# A minibinder against DNA polymerase III subunit beta

The starting design is a 64-residue minibinder that lies across DNA polymerase III subunit beta, the bacterial sliding clamp. Its N-terminal loop hydrogen-bonds to the target's backbone, its first helix runs over leucines and lysines, and its second and third helices reach largely nonpolar patches.

Target sequence: MHLACAKDDLRPIMACIYFKNGFAYATDGYILARNRIDECSTLQECDIQALDGKLLHANFFKDMLKYDDILISDEGIECHKGDEKAFFYFSQFTKFPDVDKVLQEALNLPAVPMPQISFDTRLLLKLSKALYGFDKCTATFKGTNNPIVFDSIEDCGSIGIMIPYKS

Starting binder: QRRLNKDPFDTAEEQAAYYDEVEKELNPFDNDPEFLEEHAEEQERFLSLFFESDEEMDRYFAEQ

All structures and changes in binding described here are computed, not measured. Each variant is compared with the parent sequence, meaning the best design so far, and only improvements are carried forward.

## The first two helices and the N-terminal loop

Is binding tighter or looser after A12T? Neither, really, by prediction. Binder Ala12 rests against target Lys66. Threonine keeps that contact and adds hydrogen bonds to the target's Lys66 backbone and Asp68, to no evident benefit.

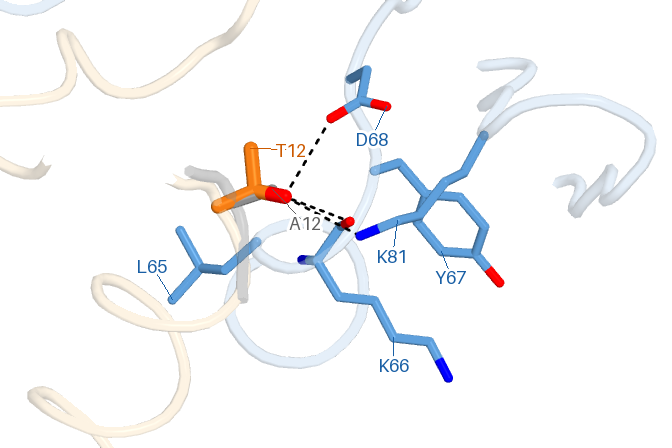
A12T, with the old side chain gray, the new one orange and target residues, including Lys66 and Asp68, blue. Throughout, dashed lines are the polar contacts of just the one model drawn; the text counts only contacts that most of the models share.

Does H39N make this a weaker binder or a stronger one? Stronger, as modelled, so it joins the parent sequence. Like the histidine, binder Asn39 touches target Tyr30 and hydrogen-bonds to target Asp120, but it gives up contact with target Tyr165. A compact, neutral amide may fit better beside the aspartate, though the contacts alone do not explain the gain.

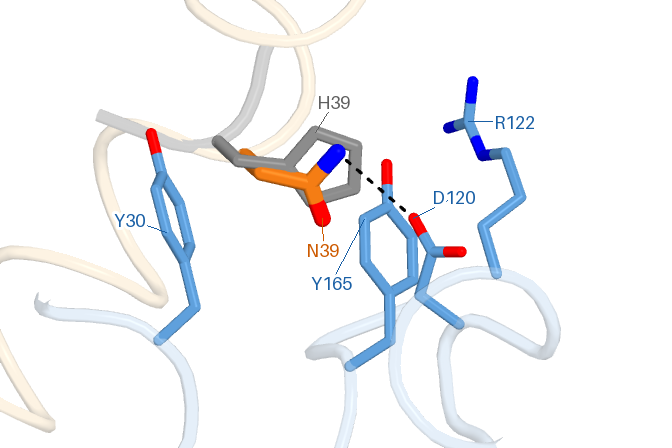
H39N beside target Tyr30, Asp120, Arg122 and Tyr165.

What is the call on Q1R: keep, cut or indifferent? Indifferent; predicted binding is flat. The binder's first residue retains its backbone hydrogen bond to target Thr42 and gains a salt bridge with target Asp68. An ion pair at a chain end may be too exposed to add much.

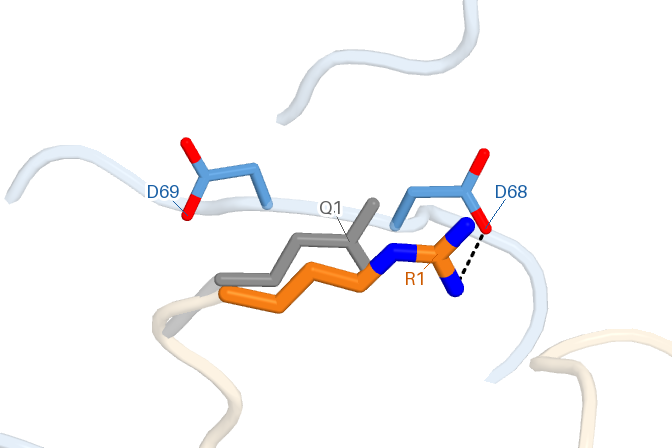
Q1R beside target Asp68 and Asp69.

Does N5D enhance binding? No, computed binding is unaltered. Binder Asn5 lies against target Phe61, and aspartate also reaches target Leu65. Nearby, binder Arg3 gains hydrogen bonds while binder Arg2 and Ala16 lose contacts, so the changes may cancel.

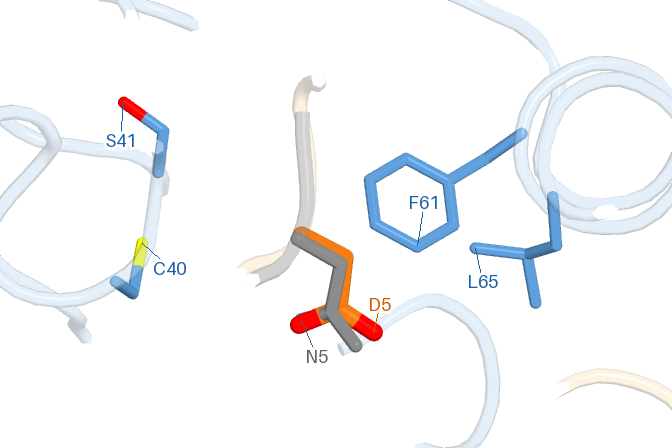
N5D near target Phe61 and Leu65.

## The ends of the helices and the loop

What is the net effect of F50W? A predicted loss in binding. Binder Phe50, at the end of the second helix, nestles among target Pro97, Asp98, Val99 and Val102. Tryptophan keeps these neighbours and bonds to the target's Asp98 backbone, but binder Phe61 loses touch with target Pro97. The larger ring may crowd a shared surface.

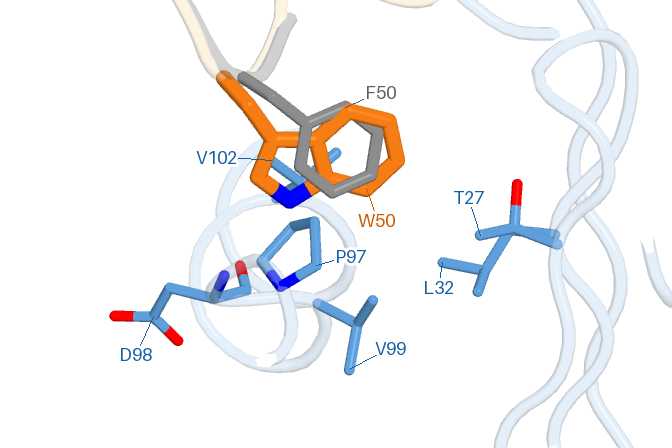
F50W among target Pro97, Asp98, Val99 and Val102.

Would D30S be a stronger or a weaker candidate? Neither; it is modelled as equivalent. Binder Asp30, late in the first helix, touches target Lys7 and forms a salt bridge with target Lys126. Serine offers only a hydrogen bond to the latter, suggesting that the charge is dispensable.

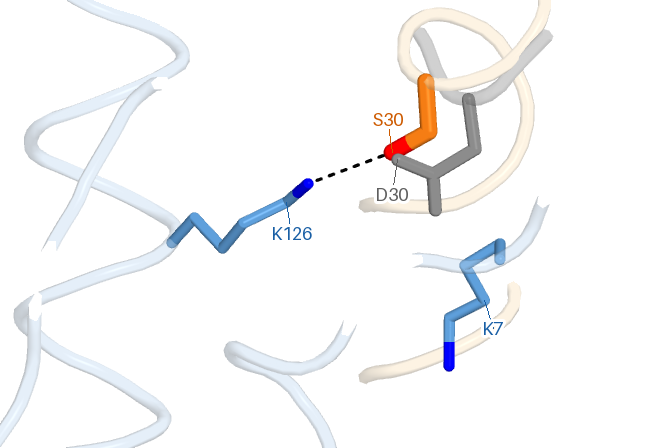
D30S near target Lys7 and Lys126.

Tighter or looser binding after P28K? Tighter, by prediction, and the mutation is carried forward. Neither residue at binder position 28 makes lasting contact with the target. Proline lacks the backbone NH that helices use for hydrogen bonding, so replacing it may let the first helix settle better. Along that helix, binder Gln15 and Tyr18 gain hydrogen bonds to the target's Leu65 backbone and Lys129, respectively, while binder Glu25 leaves target Leu125.

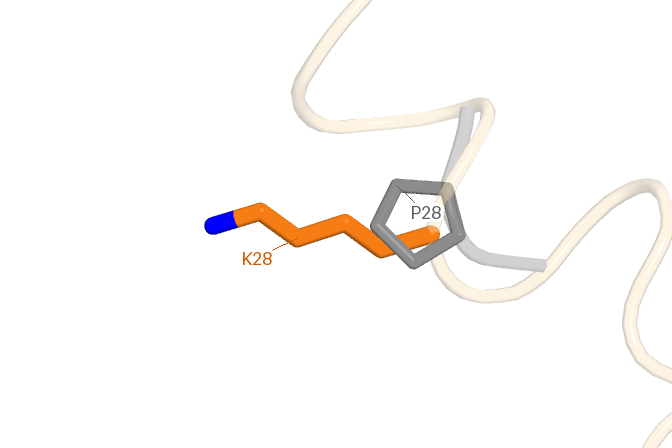
P28K, with no target residue close enough to be drawn.

Does K6Q make the binder weaker or stronger? It is expected to be just equivalent. Binder Lys6 hydrogen-bonds to the backbone of target Glu39 and Cys40. Glutamine preserves those bonds and adds another to target Ser41, but loses contact with target Tyr132. The loop's hold seems not to need this charge.

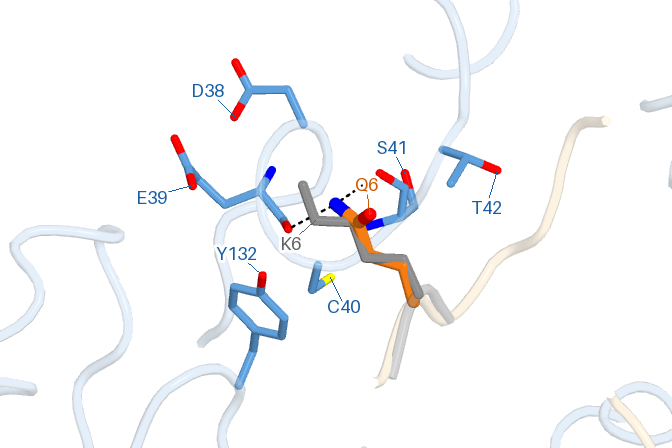
K6Q beside target Glu39, Cys40, Ser41 and Tyr132.

## Contacts across the helices and the N-terminus

Keep, cut or indifferent for F35Y? Cut; predicted binding worsens. Binder Phe35, in the second helix, fits against target Tyr30, Arg122 and Leu123. Tyrosine retains only the arginine contact, and binder Asn39 loses its hydrogen bond to target Asp120. The added hydroxyl probably pushes the ring out of place.

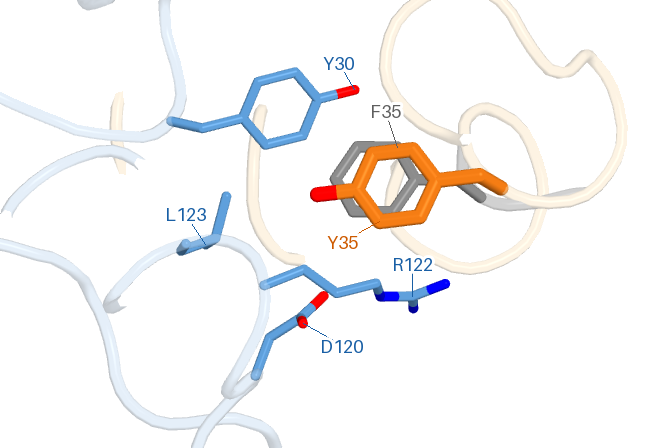
F35Y among target Tyr30, Asp120, Arg122 and Leu123.

Does A16G enhance binding? No, modelled binding is unchanged. Binder Ala16 only grazes target Leu65 and Lys66, and glycine has no persistent contact. The methyl group apparently contributes little.

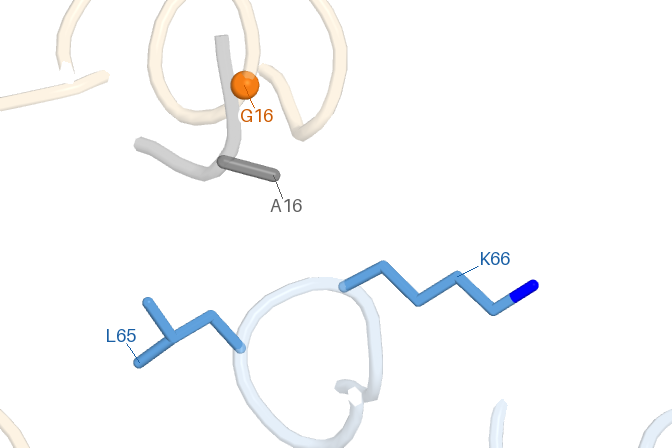
A16G near target Leu65 and Lys66.

What is the net effect of R2K on the parent sequence? None is predicted. Lysine reproduces binder Arg2's salt bridge with target Asp47 and its backbone bonds to target Asp69 and Ile70, so either basic residue seems to serve.

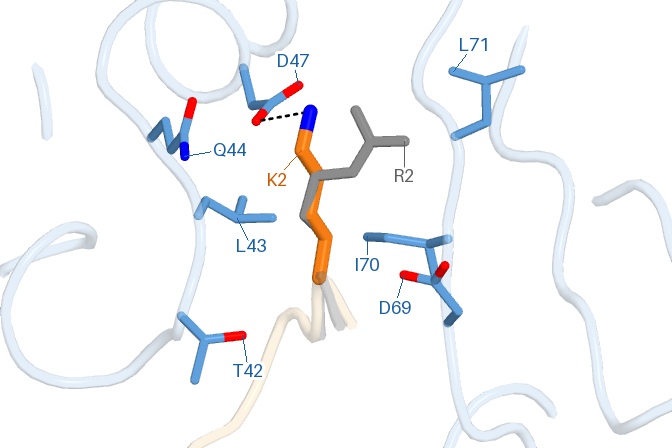
R2K beside target Asp47, Asp69 and Ile70.

Would F61Y be a stronger or a weaker candidate? Weaker, the prediction suggests. Binder Phe61, in the third helix, touches target Arg11, Ile13, Met14 and Pro97. Tyrosine keeps only the arginine, plausibly because its hydroxyl is costly to bury among the nonpolar side chains.

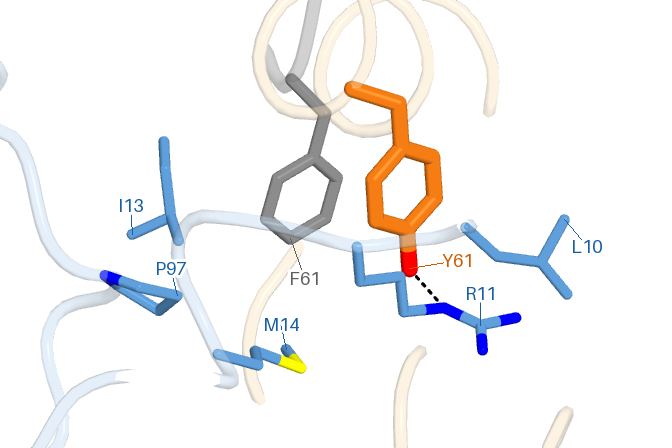
F61Y among target Arg11, Ile13, Met14 and Pro97.

## Around target Tyr30 and Pro97

Is binding tighter or looser after D30Y/Q43W? Looser, as computed. Binder position 30 trades salt bridges with target Lys7 and Lys126 for contact with target Leu123 and Lys126 and a bond to the target's Arg122 backbone. At binder position 43, tryptophan keeps glutamine's contact with target Tyr30 and extends to target Arg11 and Gly29. Binder Phe29, Phe61 and Gln64 all lose contacts, so the added bulk may unsettle the fit, but neither mutation can be blamed alone.

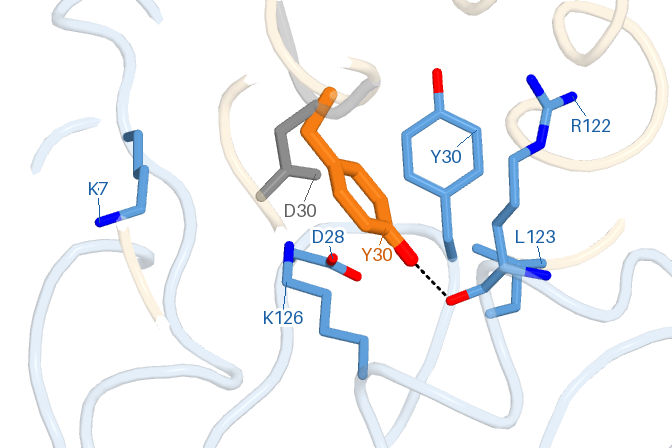
D30Y near target Lys7, Arg122, Leu123 and Lys126.

Does R2M/F46Y make a weaker binder or a stronger one? An equivalent one, by prediction. Binder Met2 loses the salt bridge with target Asp47, but keeps its backbone bonds and leans on target Leu43 and Ile70. Binder Tyr46 stays in the phenylalanine's pocket, losing target Ile161 while hydrogen-bonding to the target's Thr27 and Ile31 backbone. Those partners may make the hydroxyl tolerable, although the mutations could also offset each other.

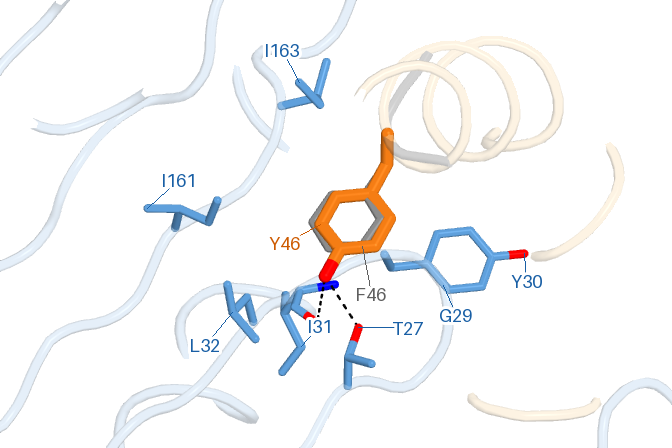
F46Y among target Thr27, Tyr30, Ile31, Leu32 and Ile163.

What is the call on N31K/Y60F: keep, cut or indifferent? Keep; predicted binding improves, and both mutations enter the parent sequence. Binder Asn31 has no stable partner, whereas lysine reaches target Lys7. Binder Phe60 gives up the tyrosine's hydrogen bonds to the target backbone and lies along target Lys95, Phe96 and Pro97. Broader nonpolar contact may help, but neither mutation is tested separately.

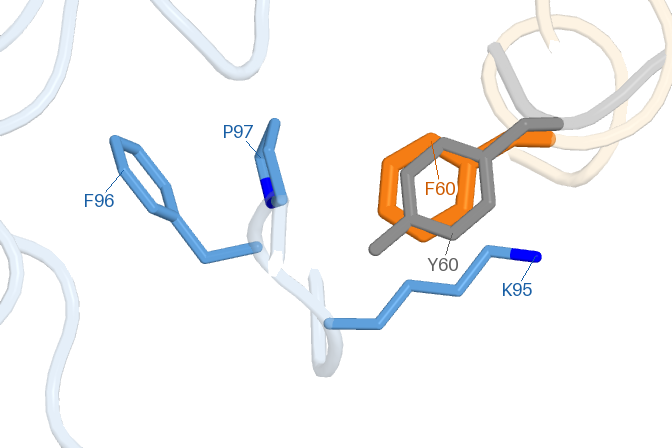
Y60F beside target Lys95, Phe96 and Pro97.

Does N39D enhance binding? No, it greatly reduces computed binding. Binder Asp39 gains a salt bridge with target Arg122, but loses the asparagine's contact with target Tyr30 and its hydrogen bond to target Asp120. The likely cause is that a hydrogen-bond donor becomes a negative charge facing another carboxylate.

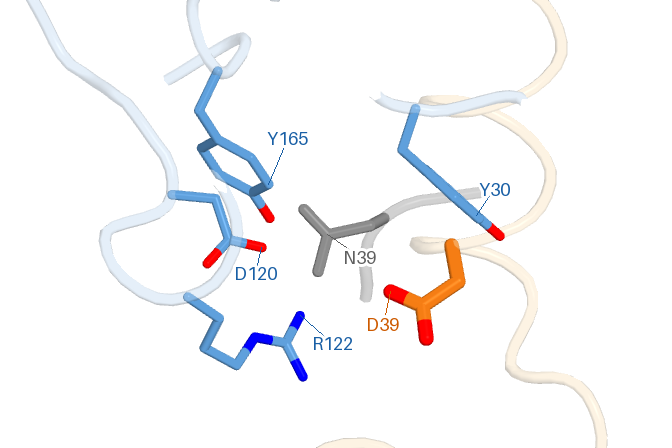
N39D beside target Tyr30, Asp120 and Arg122.

## Around target Asp68 and Ile163

What is the net effect of Q1R on the current parent sequence? No net effect is predicted. Binder Arg1 keeps the backbone bond to target Thr42, but this time loses the glutamine's contact with target Asp68 and forms no salt bridge. This side chain seems to matter little.

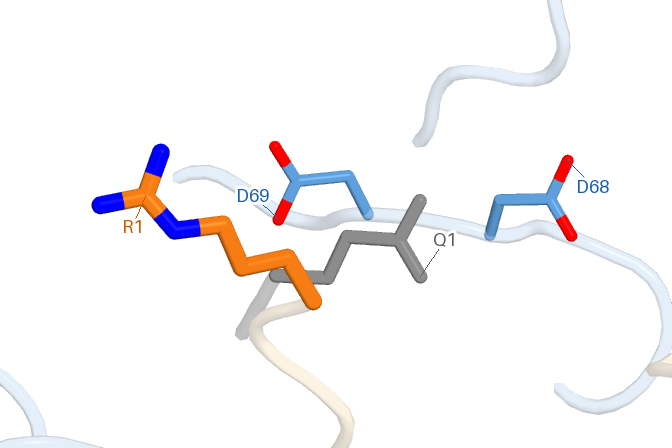
Q1R near target Asp68 and Asp69.

Would A12T now be a stronger or a weaker candidate? Neither; it is again modelled as equivalent. Binder Thr12 keeps the alanine's contact with target Lys66 and hydrogen-bonds to that residue's backbone and to target Lys81. Such bonds may merely replace bonds to water.

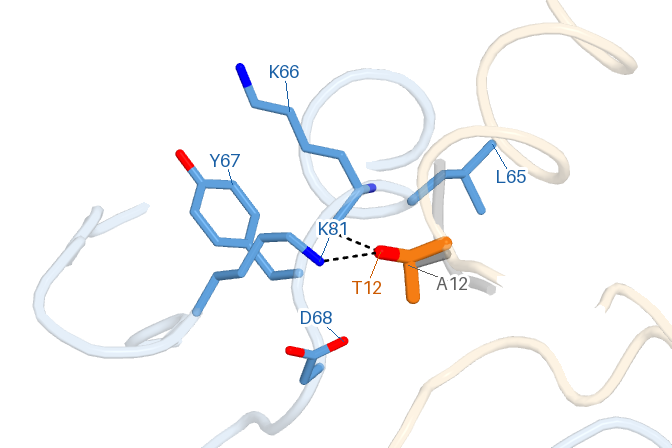
A12T near target Lys66, Asp68 and Lys81.

Tighter or looser binding after D7F/F46I? Far looser, by prediction. Binder Asp7 only brushes target Tyr132, and phenylalanine there finds no lasting partner. Binder Ile46 keeps target Gly29, Tyr30 and Ile163, but loses the ring's contacts with target Ile31, Leu32 and Ile161. An underfilled pocket is a plausible cause, though D7F may contribute.

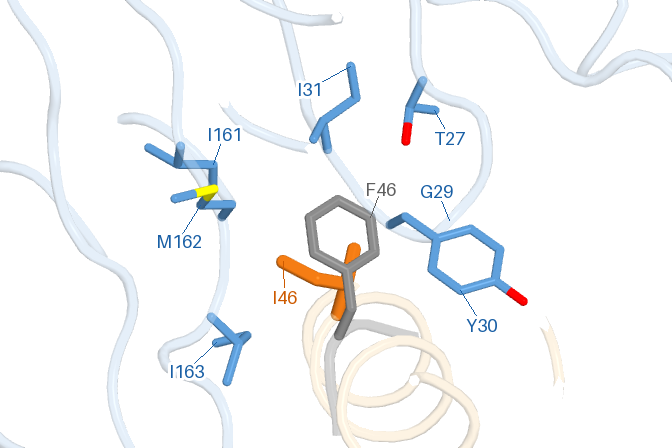
F46I among target Gly29, Tyr30, Ile31, Ile161 and Ile163.

## The whole interface

The best design carries P28K/N31K/H39N/Y60F and is predicted to bind far better than the start, with a confidently modelled interface.

Final binder: QRRLNKDPFDTAEEQAAYYDEVEKELNKFDKDPEFLEENAEEQERFLSLFFESDEEMDRFFAEQ

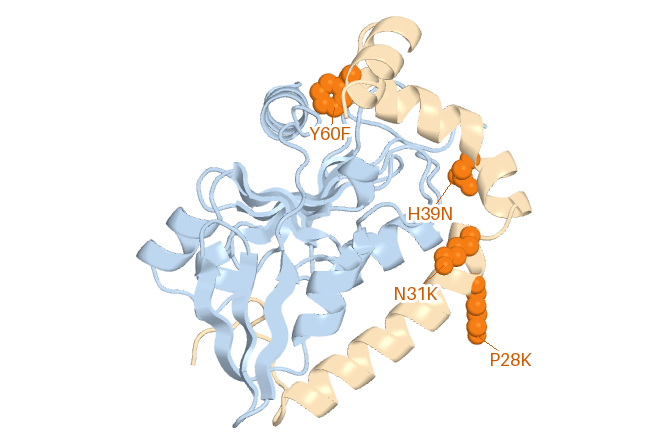
The final complex, with the target pale blue, the binder pale orange and side chains that differ from the start as orange spheres.

The predictions favor aromatic rings on this target's nonpolar patches. Binder positions 35 and 61 prefer phenylalanine to tyrosine, and position 50 prefers it to tryptophan. Paired mutations suggest, less firmly, a ring at binder position 46, phenylalanine at 60 and lysine at 31. Binder position 39 does best with a small, neutral hydrogen-bond donor facing target Asp120, and position 28 with helix-friendly lysine in place of proline.

The binder's N-terminal loop holds on largely through backbone hydrogen bonds and tolerates varied side chains; extra polar contacts there or at position 12 bring no predicted gain. The predictions argue against an acid beside target Asp120, hydroxyls without partners on nonpolar surfaces, added bulk at binder positions 30 and 43 together, and probably a smaller side chain at 46.